# Designing a minibinder for a bacterial DUF1269 domain-containing protein

This site on a bacterial DUF1269 domain-containing protein poses a mixed chemical problem: a strand edge offers backbone hydrogen bonds, while the hydrophobic surface beside it is bordered by charged side chains. The 70-residue minibinder meets it with a strand, a helix and an N-terminal loop.

Target sequence: MRGPIDYIVLEFEGNQFKGEVLSALTDAVSKKIINVLDLAVILKDENGNVVSLELNNLDGELAQSIAALHREKAGLISMEDTEEVGEVLAPNNAAGLLIIEQLWAKDLKRALINANGKLVSEGRIHPDAAAELDEEEEN

Starting binder: GLKLGHPFTLIRFRFDKDKKAWIHDAYDYDKNGNLLKEYKFEFPDPDGEITDSDLLLYSFMIVFYIRYLN

Predicted structure:
Amino acid sequence: MRGPIDYIVLEFEGNQFKGEVLSALTDAVSKKIINVLDLAVILKDENGNVVSLELNNLDGELAQSIAALHREKAGLISMEDTEEVGEVLAPNNAAGLLIIEQLWAKDLKRALINANGKLVSEGRIHPDAAAELDEEEEN
Amino acid sequence: GLKLGHPFTLIRFRFDKDKKAWIHDAYDYDKNGNLLKEYKFEFPDPDGEITDSDLLLYSFMIVFYIRYLN
Repeated sequence: MRGPIDYIVLEFEGNQFKGEVLSALTDAVSKKIINVLDLAVILKDENGNVVSLELNNLDGELAQSIAALHREKAGLISMEDTEEVGEVLAPNNAAGLLIIEQLWAKDLKRALINANGKLVSEGRIHPDAAAELDEEEEN
Repeated sequence: GLKLGHPFTLIRFRFDKDKKAWIHDAYDYDKNGNLLKEYKFEFPDPDGEITDSDLLLYSFMIVFYIRYLN
């Protein structure tokens, strides 16, 4: 059983994505608090122009591993997703778009499902997409 | 929001100098990009001990609360 799959946008002041955030994400992954299934990074300038950063150009193990996955298979985060998030960002801010599995909450999710069989359909990602991820991992 | 069928949560965190606290403003969007609700969480930090890792952990817990327990 997977933990909850959630789509999270983290917005930071300044139109630069900080390496300390990537290091903190890598640390959370290494401690098995989360797993990162996809990542996109966007910047918004003072005029409202939005650009996506190439993950290959970012330092850190996490960004490089996701970039490697993108070379073999399309990511879960689309250009449309980055455009929509970009519209709600404040000028001069940056955002990390994350699709994560919340590993820390895996047992809690199981208990909630056992007590109420409806929570799977109310997850943060479509159940069919979550099932596809499970199949890929088992294979 | 994300028109391709994924609800998402946007979190902006900032330090409030008057309260000496980190504020996490959280915005819950549905799969069609409609804003459903806004939340504000405060984490006191009078001694400046809260790290970037702590801020991320708080963000993950906030998302779980919003999406799963609320």

All structures and outcomes here are computed predictions, with no binding measured. Each step modifies the running best, which changes only where stated. Residues belong to the binder unless labelled as the target's.

## Step 1. Positions 56 and 67

The predicted binding outcome for L to A at position 56 and R to V at position 67, compared with the start, is a large loss. In the helix, L56 rests against target A24 and L25, whereas alanine makes no lasting contact. V67 gives up arginine's contact with target R124, and the binder shifts. Lost packing may outweigh any relief from separating two positive charges.

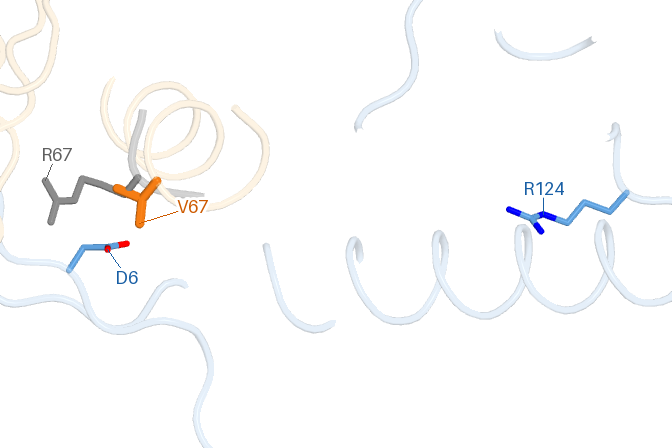
R to V at position 67 near target D6 and R124, with the old side chain gray, the new orange and target residues blue. Only one of the repeated predictions is pictured each time, with dashes for its possible hydrogen bonds; the text goes by what most predictions agree on, which may be fewer bonds.

## Step 2. Positions 2, 10 and 56

When L to V at position 2, L to T at position 10 and L to G at position 56 are applied, predicted binding weakens sharply. V2 loses a marginal loop contact, and strand residue T10 still meets target V9. Glycine leaves target A24 and L25 uncovered, again suggesting that position 56 needs bulk.

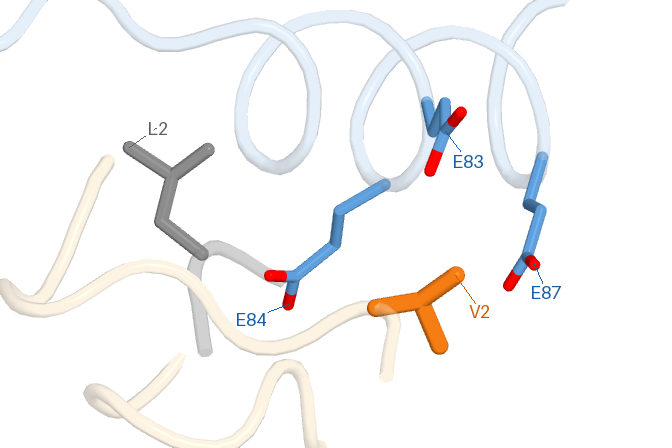
L to V at position 2 near target E83, E84 and E87, with the old binder overlaid.

## Step 3. Positions 12 and 57

For the variant with R to P at position 12 and L to A at position 57, predicted binding strength shrinks greatly. R12 forms a salt bridge with target E11, and L57 grazes target I33. The variant cannot be placed reliably, so its contacts are unknown, but proline removes the charge and may distort the strand.

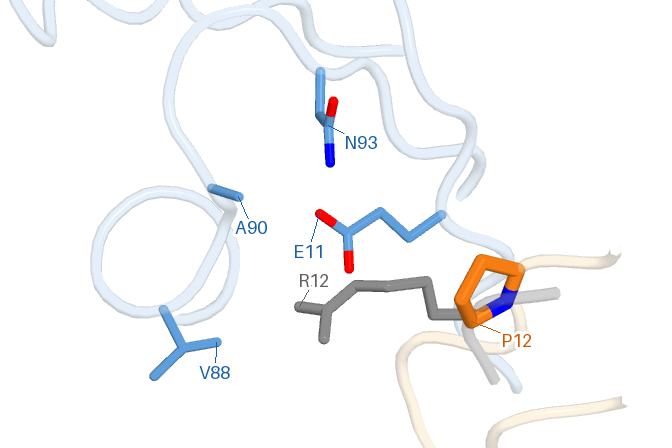
R to P at position 12 near target E11, V88, A90 and N93.

## Step 4. Positions 1, 4 and 7

Here G to H at position 1, L to W at position 4 and P to Q at position 7 keep predicted binding about steady. In the loop, W4 reaches target I5, L76, I99, A129 and E132, Q7 loses proline's packing against target R124, and position 1 stays free. These effects may cancel.

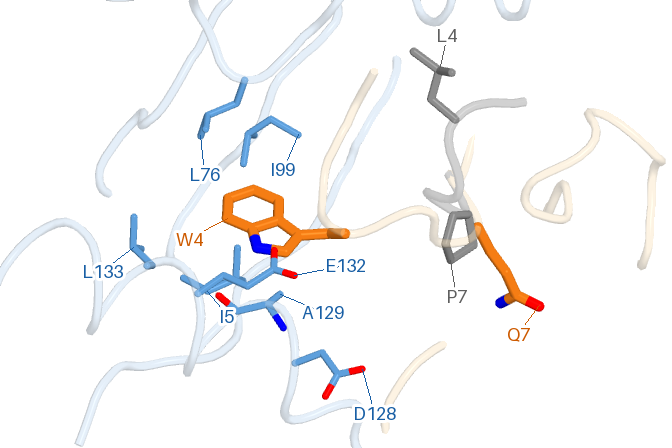
L to W at position 4 and P to Q at position 7 near target I5, L76, I99 and A129, with the old binder overlaid.

## Step 5. Positions 8, 10 and 66

If the binder undergoes F to V at position 8, L to F at position 10 and I to T at position 66, its complex is expected to form about as readily. V8 keeps target Y7 but loses target V9, while F10 adds target E11, perhaps compensating along the strand. T66 loses only a faint contact.

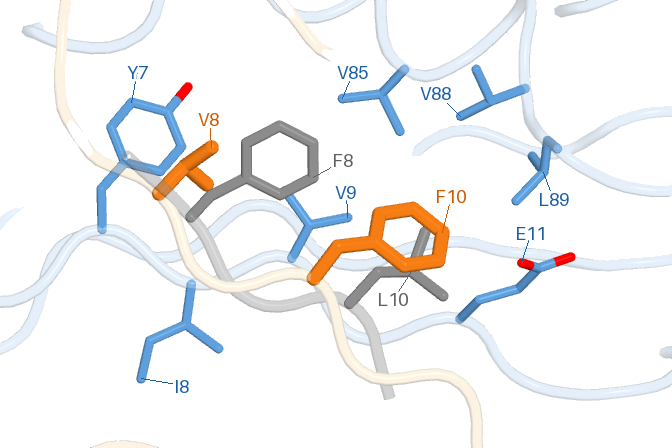
L to F at position 10 and F to V at position 8 near target Y7, V9 and E11.

## Step 6. Positions 1, 3 and 9

The predicted outcome for G to Q at position 1, K to N at position 3 and T to I at position 9, against the running best, is a loss. Q1 stays free, N3 drops a backbone hydrogen bond to target E84, and I9 preserves strand pairing. The binder shifts and F60 loses its backbone bond to target Q102, so the cost may lie partly in the helix.

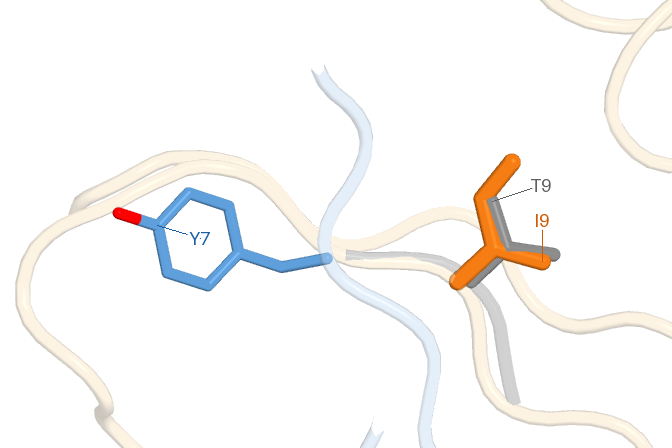
T to I at position 9 near target Y7, with the old binder overlaid.

## Step 7. Positions 6, 11 and 63

When H to L at position 6, I to W at position 11 and V to I at position 63 are applied, modelled binding weakens greatly. L6 leaves target Y7 for target R124 through H126, W11 adds target L10, and I63 loses target D6. Backbone bonds from T9 to target Y7 and from F60 to target Q102 disappear, possibly through crowding.

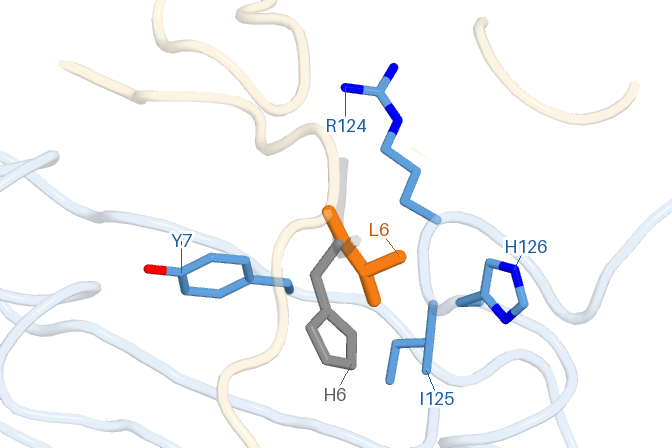
H to L at position 6 near target Y7, R124, I125 and H126.

## Step 8. Positions 11 and 63

For the variant with I to T at position 11 and V to W at position 63, computed binding strength shrinks sharply. I11 pairs with the backbone of target V9 and E11, and V63 sits against target D6 and I8. No trustworthy arrangement emerges after the replacements, so crowding by tryptophan is only a guess.

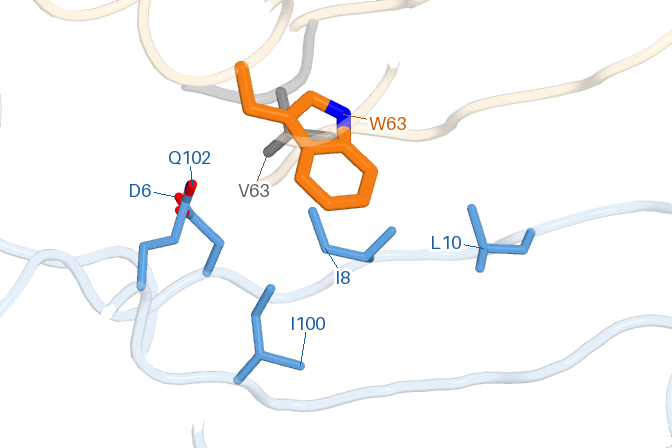
V to W at position 63 near target D6, I8, L10, I100 and Q102.

## Step 9. Positions 10 and 66

Here L to G at position 10 and I to Q at position 66 lower predicted binding greatly. G10 scarcely reaches target V9, and Q66 loses a light touch on target R124. Glycine probably costs both packing and strand rigidity, which a new salt bridge from R67 to target D6 does not offset.

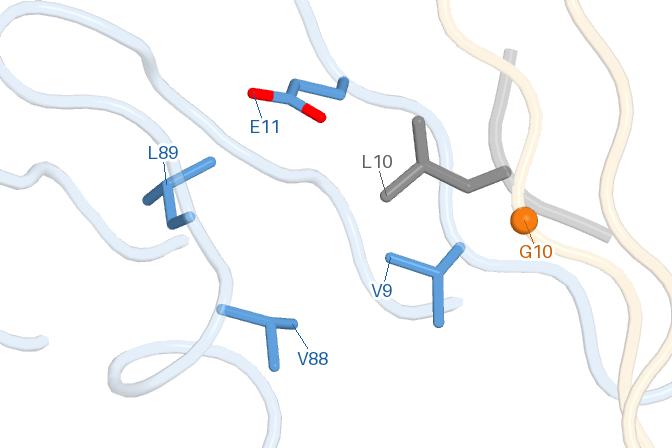
L to G at position 10 near target V9, E11, V88 and L89.

## Step 10. Positions 6 and 52

If the binder undergoes H to R at position 6 and D to Y at position 52, its complex is predicted to form more readily. R6 keeps target Y7 but releases target I125. In the helix, D52 only skims target E20 and A24, whereas Y52 lies against target E20 and V21, plausibly exchanging charge repulsion for packing. F13 also gains a backbone bond to target E11. Both replacements carry forward.

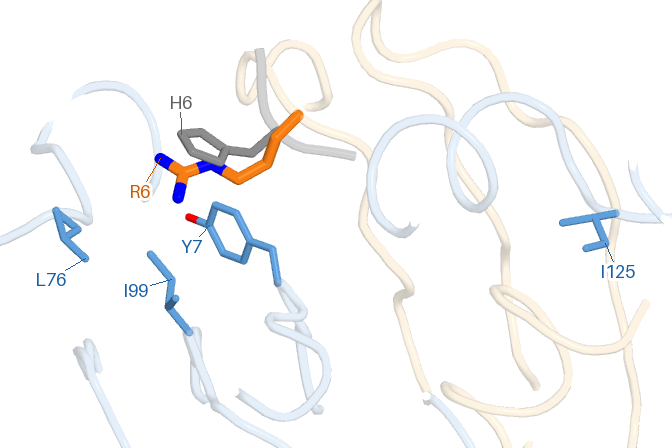
H to R at position 6 near target Y7, L76, I99 and I125.

## Step 11. Positions 4 and 30

The computed outcome for L to N at position 4 and D to A at position 30, against the new running best, is a loss. L4 covers target Y7 and D81, while polar N4 merely brushes target E80, and the previously free position 30 grazes target E84. The binder shifts and M61 leaves target W104, suggesting that loop packing helps seat it.

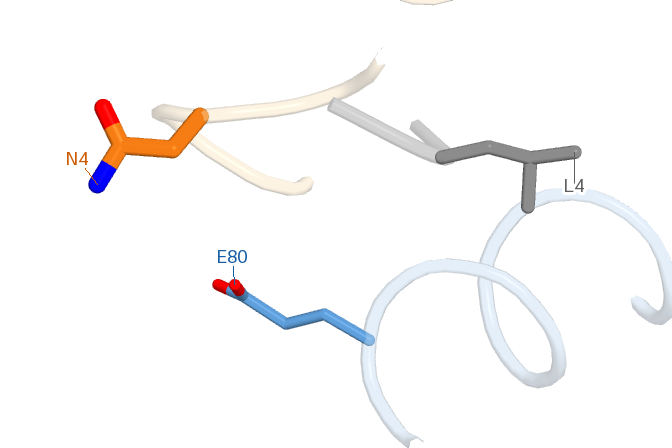
L to N at position 4 near target E80, with the old binder overlaid.

## Step 12. Positions 1 and 68

When G to R at position 1 and Y to F at position 68 are applied, binding is expected to weaken. R1 finds no stable partner. In the running best, Y68 hydrogen-bonds to target D6 and E132. F68 instead meets target L112 as the binder shifts, so the missing hydroxyl is a plausible cause.

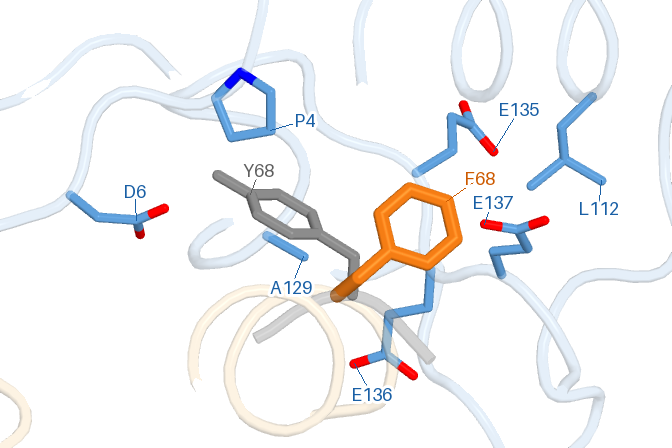
Y to F at position 68 near target P4, D6, L112 and A129.

## Step 13. Positions 3 and 9

For the variant with K to N at position 3 and T to V at position 9, predicted binding strength grows. N3 loses the backbone bond to target E84, and V9 keeps pairing with target Y7 and V9, so contacts do not explain the gain. Valine may suit this strand better than the isoleucine of step 6, though that variant also changes position 1. Both replacements carry forward.

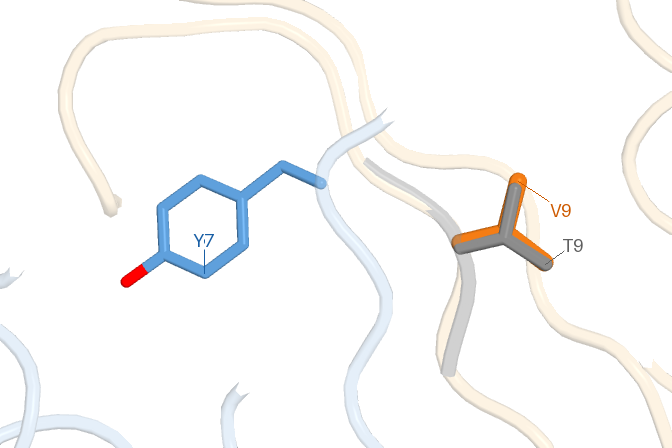
T to V at position 9 near target Y7.

## Step 14. Positions 9 and 60

Here V to Y at position 9 and F to R at position 60 lower modelled binding sharply. Y9 maintains strand pairing. R60 keeps target I34 but loses target I100 and Q102, and the helix leaves target L112 as the binder shifts. A charge probably fits this hydrophobic patch poorly.

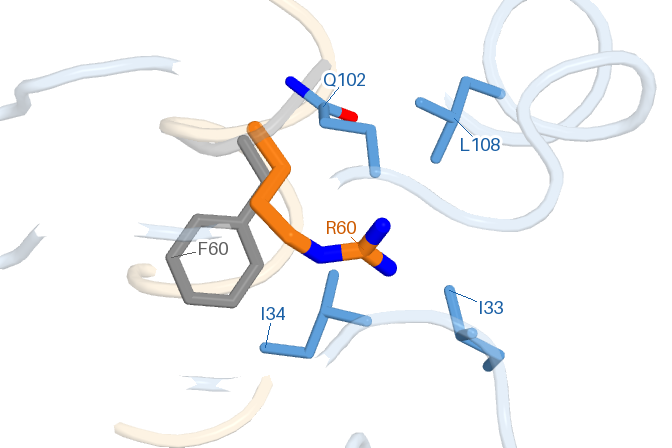
F to R at position 60 near target I33, I34, Q102 and L108, with the old binder overlaid.

## Step 15. Positions 6 and 64

If the binder undergoes R to Y at position 6 and F to Y at position 64, its complex is expected to form far less readily. Y6 adds a hydrogen bond to target D81, but Y64 loses target W104, L108 and L112, and the binder shifts. Its hydroxyl may be costly to bury among these nonpolar residues.

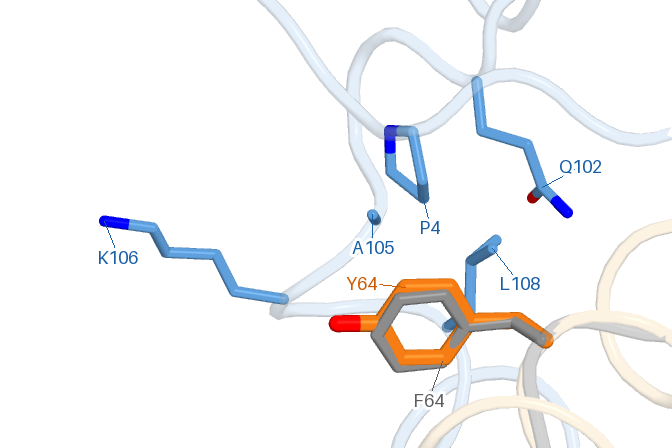
F to Y at position 64 near target P4, Q102, A105 and L108, with the old binder overlaid.

## Step 16. Positions 10, 13 and 64

The predicted outcome for L to Y at position 10, F to I at position 13 and F to V at position 64, against the running best, is a gain. Y10 keeps target V9, reaches target V88 and hydrogen-bonds to target E11. I13 retains target F12 and pairs with the backbone of target E11. V64 stays nonpolar but holds only target W104, so the benefit more likely comes from the strand. All three replacements carry forward.

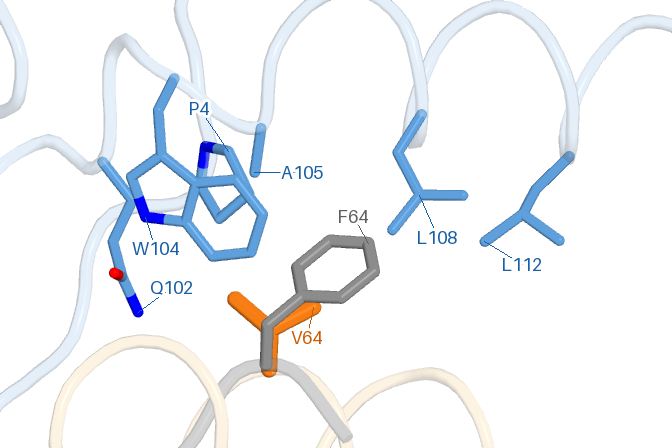
F to V at position 64 near target P4, W104, A105, L108 and L112.

## What this target wants

The overall best combines steps 10, 13 and 16. It is predicted to bind far better than the start, with a confidently modelled interface.

Final binder: GLNLGRPFVYIRIRFDKDKKAWIHDAYDYDKNGNLLKEYKFEFPDPDGEITYSDLLLYSFMIVVYIRYLN

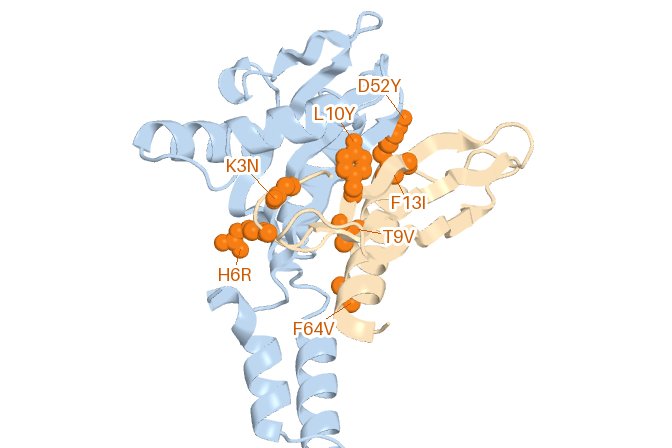
The final complex, with the target pale blue, the binder pale orange and side chains that differ from the start as orange spheres.

The predictions favor a strand whose positions 9, 11 and 13 pair with target Y7, V9 and E11, using valine at 9 and isoleucine at 11 and 13. Between them, Y10 and R12 supply polar partners for target E11.

Along the helix, they favor tyrosine at 52 near target E20 and V21, leucine at 56 against target A24 and L25, and phenylalanine at 60 against target I34 and I100. A compact residue suits 63, a nonpolar one suits 64 beside target W104, and Y68 offers a hydroxyl to target D6. In the loop, position 4 appears to prefer a hydrophobic side chain.

They disfavor glycine or proline in the strand, small residues at 56, extra bulk at 63, charge at 60 and tyrosine at 64. Every step combines replacements, so each single-position preference remains an inference.